Q: Which surface of the target does the binder cover?

A: A helical stretch and the neighbouring strands of a Thermoactinomycetaceae protein, a DtxR family transcriptional regulator (Mn-dependent transcriptional regulator/ferrous iron transport protein A), possibly just one domain of it. All structures and outcomes here are predictions, untested by experiment.

Q: The target sequence is: MSECRVGTKGRIKNVQLKESYRNRVMDLGLTPGTEIEVVRKALLGDPIVIRFRGYQMGFRRSDVKGIQIETGN

The starting nanobody, numbered sequentially along its chain, is: QVKLQESGGGLVQPGGSLRLSCASSVPIASLSNMGWYRQAPGKQRELVAGILSEFGHIYADSVKGRFTISRDDAKNTVFLQMNSLTTEDTAVYYCNAEYSREGRRTDYWGQGTQVTVSS

Predicted starting complex, target first:
């Protein structure tokens, strides 16, 4: 999903993130089936800001590779 | 045992600013995640802002652009700068720290500090 452009919406298919924060973000609902949106990408490509379940969170491109999505449209 | 102490709450008019502080009894670099939650009367406690592990930041949509979470490792303190406050921000604000290592997760909570936005 690091290749998605701003405005891309999808549903989470799989989540593989660093253990240090994986459980916390999954508790907040970053789990399979959750709708997400790419809302901002920094000029240099890091961080990528996604929105899910009323939150916005920035990820490095390397971290966001662990989030696989299905785009419905 | 991690002890968290919040401060900086109070009464403020809409449009105003407050800065909350959360002092930790241990180095905050030794903790996995830290954040600010809030609970308004009759509502569930909700995450407002968090610093996750390294430099990952998370904000609720309702506060993005108005609130900034930050940390000062030398002071063992996490801050929440709150700008452009509205009555919807009225709540008790709680500091949270998470220690997550070797399969164990432990959450620590402060006692809370009241923030009231009222004209």
């Amino acid at each position: 999903m690091s290749e998605c452009r701003v405005g891309t919406k999808g549903r989470i298919k799989n989540v593989q993130l660093k253990e240090s924060y994986r459980n916390r973000v999954m508790d907040l609902g970053l789990t399979p089936g959750t709708e997400i949106e790419v809302v901002r990408k920094a000029l240099l490509g890091d961080p990528i800001v996604i929105r899910f379940r009323g939150y916005q969170m920035g990820f490095r491109r390397s971290d966001v590779k662990g989030i696989q999505i299905e785009t419905g449209n | 045992q991690v002890k968290l102490q919040e401060s900086g709450g109070g009464l403020v008019q809409p449009g105003g600013s407050l800065r909350l502080s959360c002092a930790s009894s241990v180095p905050i670099a030794s903790l996995s995640n830290m954040g600010w939650y809030r609970q308004a009367p009759g509502k569930q406690r909700e995450l407002v802002a968090g610093i996750l592990s390294e430099f990952g930041h998370i904000y609720a949509d309702s506060v993005k652009g108005r609130f900034t979470i930050s940390r000062d490792d030398a002071k063992n303190t996490v801050f929440l700068q709150m700008n452009s406050l509205t009555t919807e921000d009225t709540a008790v604000y709680y500091c949270n720290a998470e220690y997550s290592r070797e399969g164990r997760r432990t959450d620590y909570w402060g006692q809370g500090t009241q923030v009231t936005v009222s004209s």

How do they meet?

A: The binder's CDR2 pairs backbone to backbone with target Q56 and G58, while framework D61 forms a salt bridge with target R51. CDR1 and CDR3 face the helix carrying target R24. This design is the first incumbent, the running best on which each mutation is made and judged.

Q: N33K would impair recognition of the target. True?

A: True, predicted recognition falls sharply. In CDR1, N33 hydrogen-bonds to the backbone of target S20, and with lysine no reliable binding arrangement emerges. A longer, positive side chain may fit poorly so near target R24.

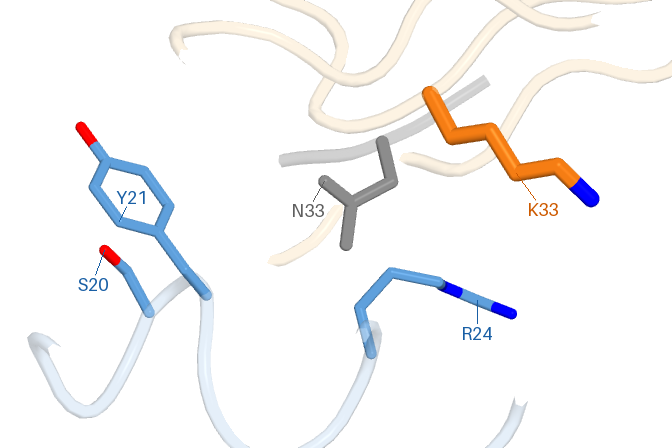
N33K near target S20, Y21 and R24, with the old side chain gray, the new one orange and target residues blue. In every panel, a dashed line is a polar contact in that particular model; a bond that most other predictions lack is treated as absent in the text.

Q: Does binding survive R105Q intact?

A: No, it is predicted to weaken greatly. In CDR3, R105 rests against target N23 and forms a salt bridge with target D27. Glutamine cannot supply that charge, which may be why the binder's placement becomes uncertain.

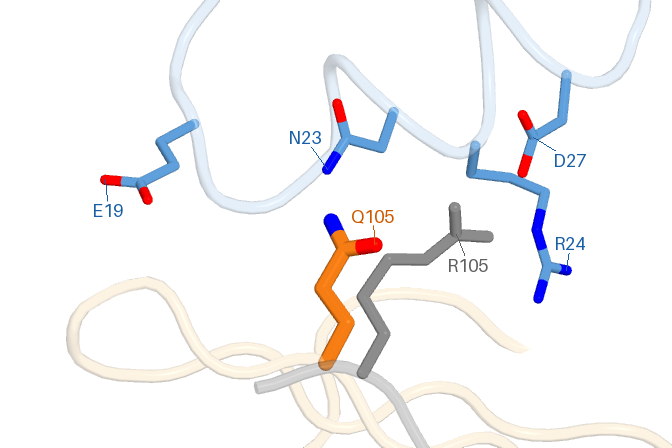
R105Q with target E19, N23, R24 and D27.

Q: Does R105Y reduce the binder's hold on the target?

A: Yes, the modelled hold is much reduced, with no convincing docking. Tyrosine offers bulk, but a neutral ring seems a poor partner for target D27.

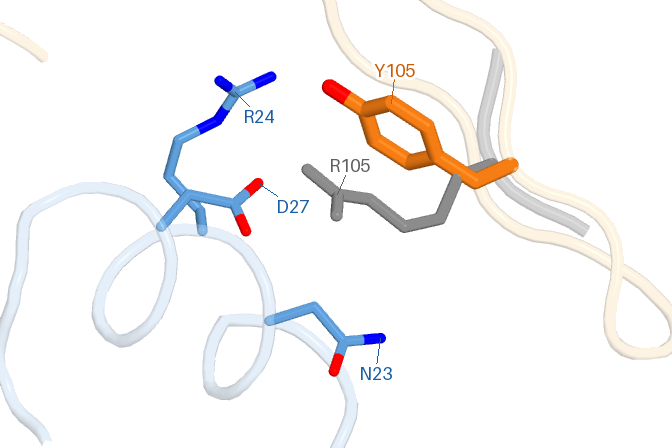
R105Y, laid onto the incumbent's pose, beside target N23, R24 and D27.

Q: Does D107F improve or worsen binding?

A: Neither; the prediction is about neutral, so D107 stays. This CDR3 aspartate forms a salt bridge with target R24, which phenylalanine only grazes. Binder N33 now leans on that arginine, and the bridge appears dispensable.

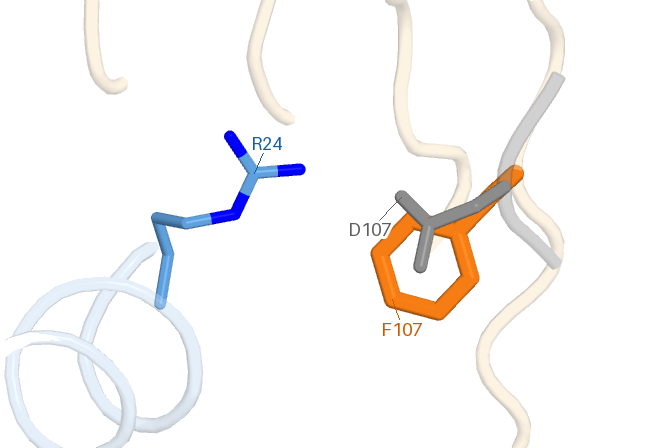
D107F beside target R24.

Q: In which direction does Y59N push binding?

A: Nowhere much in the prediction, and it is not kept. This CDR2 position bonds to target Q56 through the backbone, which asparagine does just as tyrosine does.

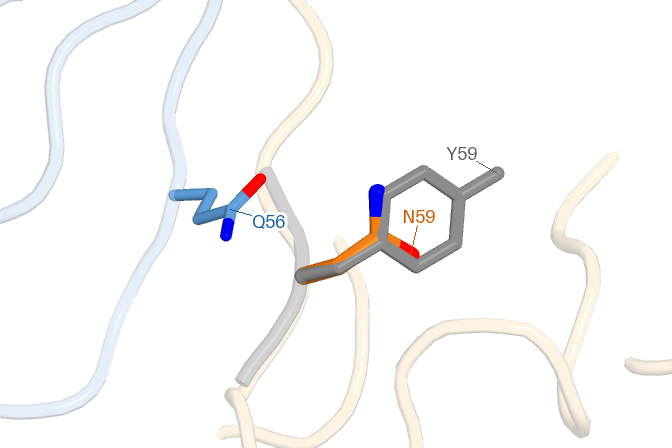
Y59N beside target Q56.

Q: N33R would impair recognition. True?

A: True, computed recognition is far poorer. The hydrogen bond to target S20 gives way to a complex with no trustworthy geometry. As with lysine, length and positive charge are plausible culprits.

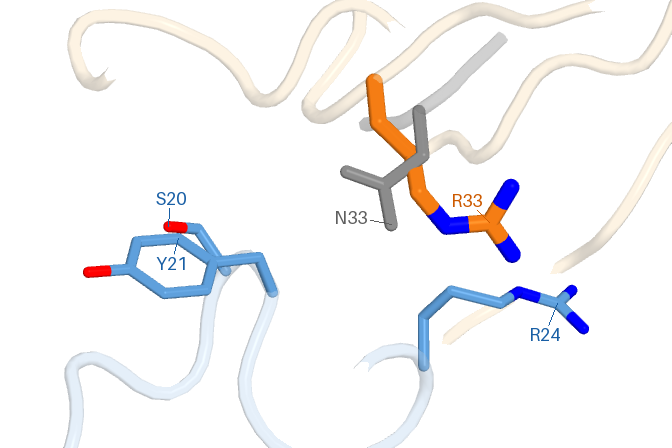
N33R with target S20, Y21 and R24.

Q: Does binding survive E98I intact?

A: Yes, and it is predicted to improve, making this design the incumbent. In CDR3, E98's salt bridge to target R24 is replaced by isoleucine packing against target N23 and R24. That arginine also loses its bridge to binder D107, but gains a hydrogen bond from binder N33 and no longer sits close to the like charge of binder R105. Nonpolar contact along its stem apparently serves better than charge pairing.

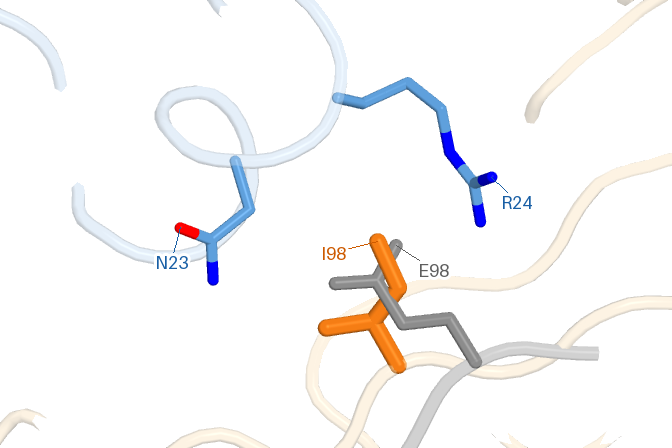
E98I with target N23 and R24.

Q: Does I98T loosen the hold?

A: Yes, the expected hold is far weaker, so I98 stays. Threonine hydrogen-bonds to target R24 but gives up isoleucine's packing, and binder R105 is again close to that arginine. A small polar group seems no substitute for the hydrophobic contact.

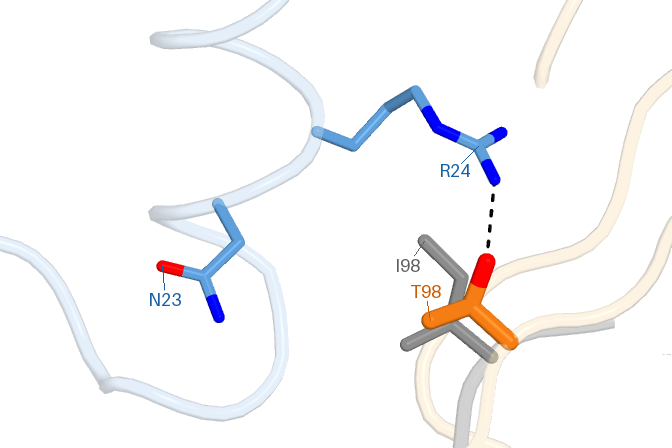
I98T with target N23 and R24.

Q: Can you tell me whether I58D improves or worsens binding?

A: It worsens predicted binding severely, leaving no dependable placement. In CDR2, I58 nestles among target L28, F52, Y55 and M57. Burying a charge in that hydrophobic patch is probably costly.

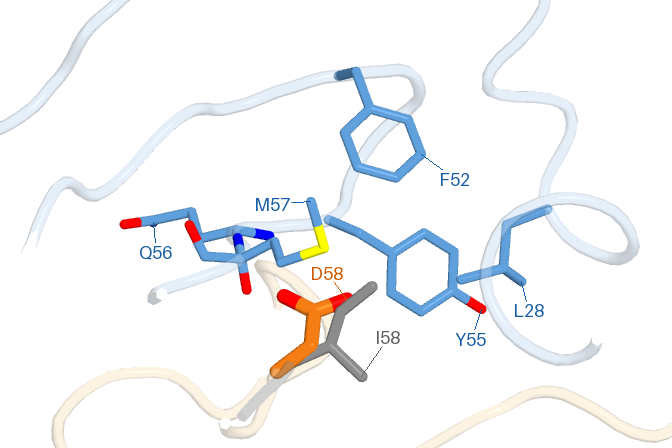
I58D, laid onto the incumbent's pose, among target L28, F52, Y55, Q56 and M57.

Q: Which way does M34R push binding?

A: Downward, by the prediction. In CDR1, M34 only brushes target R24, and arginine finds no lasting contact. The harm looks indirect: although binder D107 regains its salt bridge, binder N33 loses its hydrogen bond to target R24, and binder I58 and I98 lose some packing.

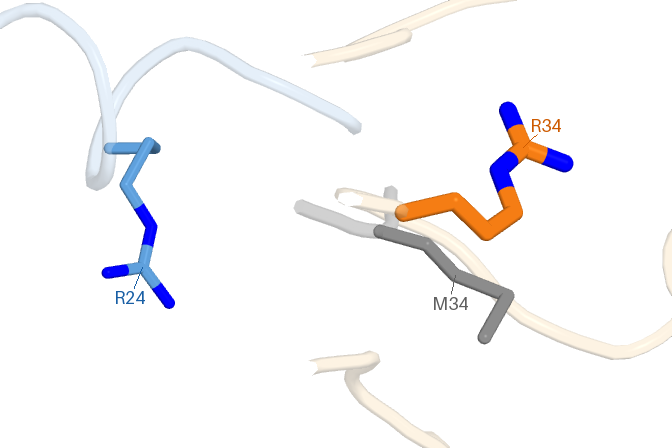
M34R near target R24.

Q: With I98 in place, R105Y would impair recognition. True?

A: True, modelled recognition drops steeply and the docking is again unresolved. R105 still pairs with target D27 in the incumbent, and I98 evidently does not make up for replacing it.

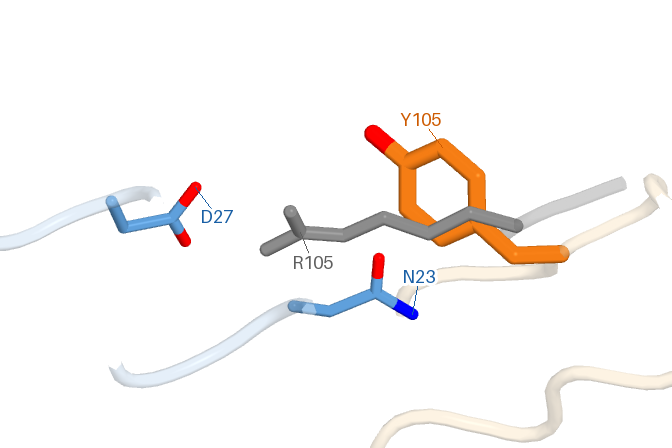
R105Y, overlaid on the incumbent's pose, with target N23 and D27.

Q: Does binding survive R105L intact?

A: No, computed binding is much weaker, without a credible arrangement. Leucine might mimic arginine's stem against target N23, but it has no charged tip for target D27.

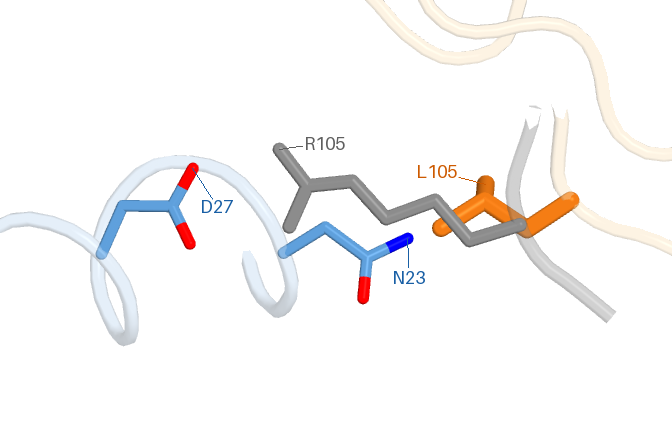
R105L, overlaid on the incumbent's pose, with target N23 and D27.

Q: Does G56S reduce the hold?

A: No, the predicted hold is essentially unaffected. In CDR2, G56 skims target Y21, G58 and F59. Serine packs against that tyrosine and hydrogen-bonds to the backbone of target G58, yet the added contacts bring no clear gain, and glycine stays.

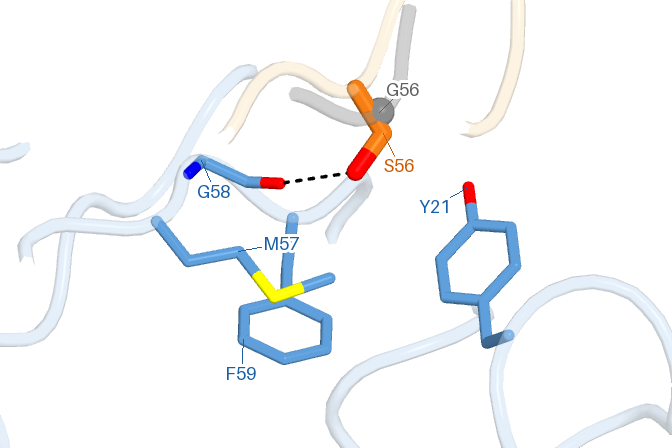
G56S with target Y21, M57, G58 and F59.

Q: Is binding better or worse with H57Y?

A: Neither; it is modelled as neutral and is not adopted. Both residues make the same CDR2 backbone bond to target G58, and tyrosine's extra packing there seems to matter little.

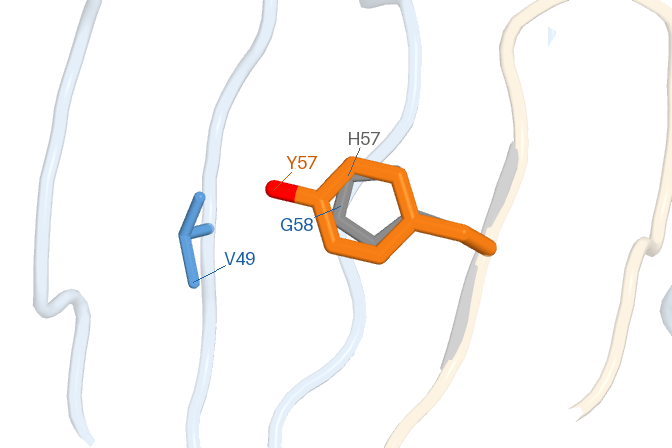
H57Y with target V49 and G58.

Q: In which direction does I98W push binding?

A: Far downward, in the prediction. Tryptophan keeps contact with target R24 but trades target N23 for Y21. Binder L52 and I58 lose some packing, and binder S100 loses its hydrogen bond to target E19, suggesting that the large ring disturbs the surrounding fit.

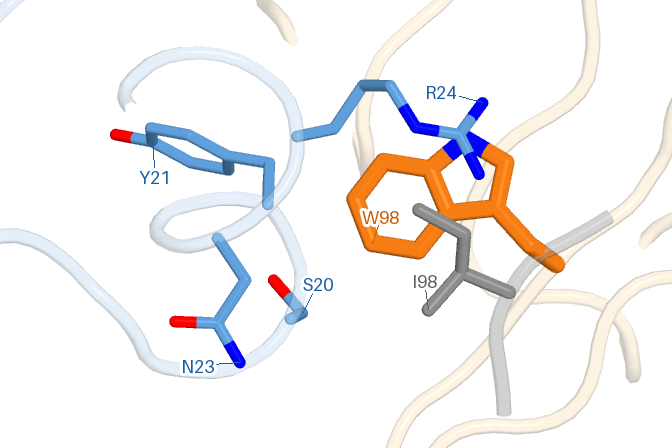
I98W with target S20, Y21, N23 and R24.

Q: R105K would impair recognition. True?

A: Not true; predicted recognition stays about steady, though R105 is retained. Lysine hydrogen-bonds to the backbone of target N23 and lacks the salt bridge to target D27. Set beside glutamine, tyrosine and leucine, this suggests that a long, positive side chain matters more than that particular bridge.

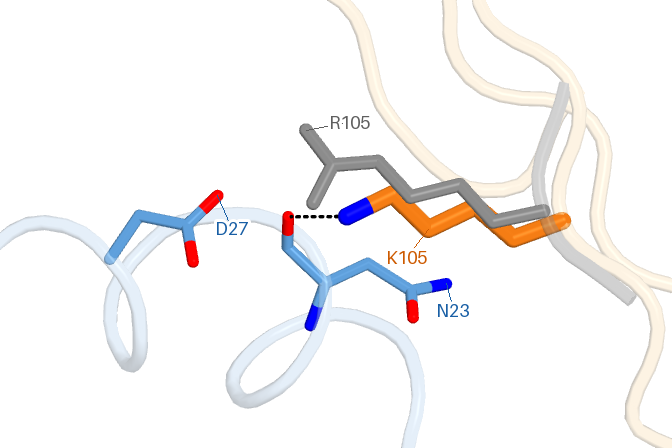
R105K with target N23 and D27.

Q: Does binding survive S100V intact?

A: Yes, and computed binding improves, so this design becomes the incumbent. In CDR3, S100 both touches and hydrogen-bonds to target E19. Valine keeps the packing while binder S32 takes up a hydrogen bond to that glutamate. The gain may come from covering its stem while its tip still has a polar partner.

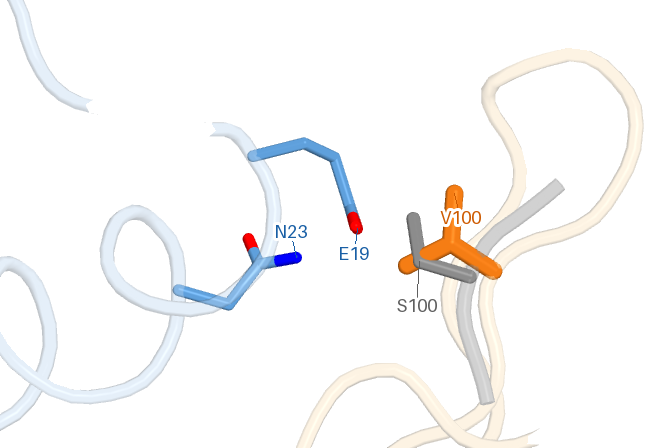
S100V with target E19 and N23.

Q: Does E54K weaken the hold?

A: No, the expected hold is about the same, and E54 stays. This CDR2 glutamate pairs with target K18 in the starting design but has no stable partner in the incumbent. Lysine finds none either, which probably explains why the charge reversal is tolerated.

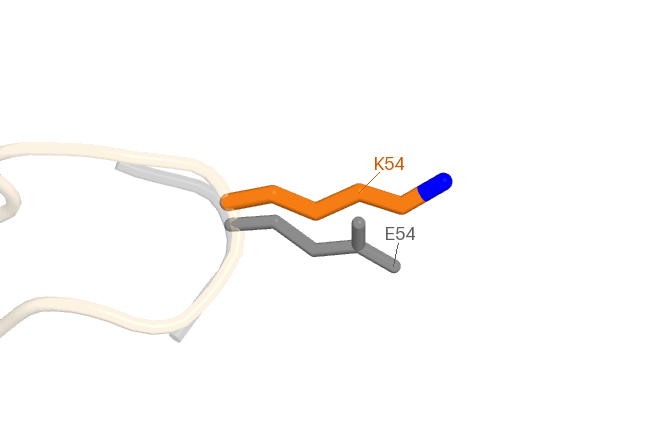
E54K, with no target residue near enough to be drawn.

Q: Which design is best overall?

A: E98I+S100V, with a confidently modelled interface and far better predicted binding than the start. Its sequence is: QVKLQESGGGLVQPGGSLRLSCASSVPIASLSNMGWYRQAPGKQRELVAGILSEFGHIYADSVKGRFTISRDDAKNTVFLQMNSLTTEDTAVYYCNAIYVREGRRTDYWGQGTQVTVSS

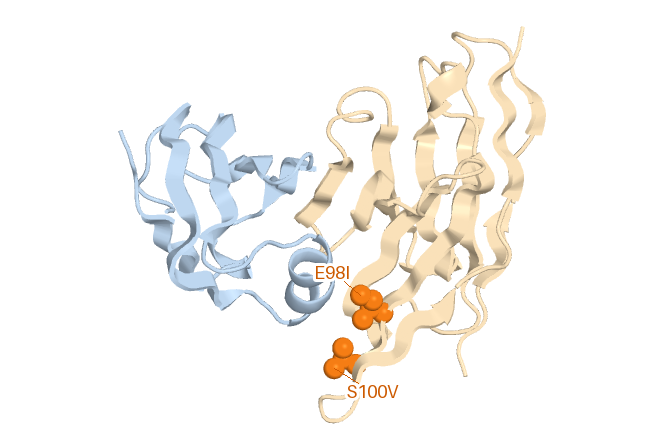
The final complex, target pale blue and binder pale orange, with the side chains from E98I+S100V as orange spheres.

Q: What does this target want from a binder?

A: Along the target's strands, the predictions favor hydrophobic binder I58 in the patch around target F52 and M57. It is flanked by backbone pairing from binder positions 57 and 59, where the side chains seem to matter less.

Along the helix, they favor branched, nonpolar side chains of modest size: binder I98 against target N23 and R24, and binder V100 against target E19. They also favor keeping the binder's compact, polar N33, and arginine or lysine at 105.

On the binder, they argue against long positive residues at 33, arginine at 34, aspartate at 58, a small polar or very bulky residue at 98, and losing the charge at 105. An extra hydrogen bond or salt bridge does not by itself mean better predicted binding.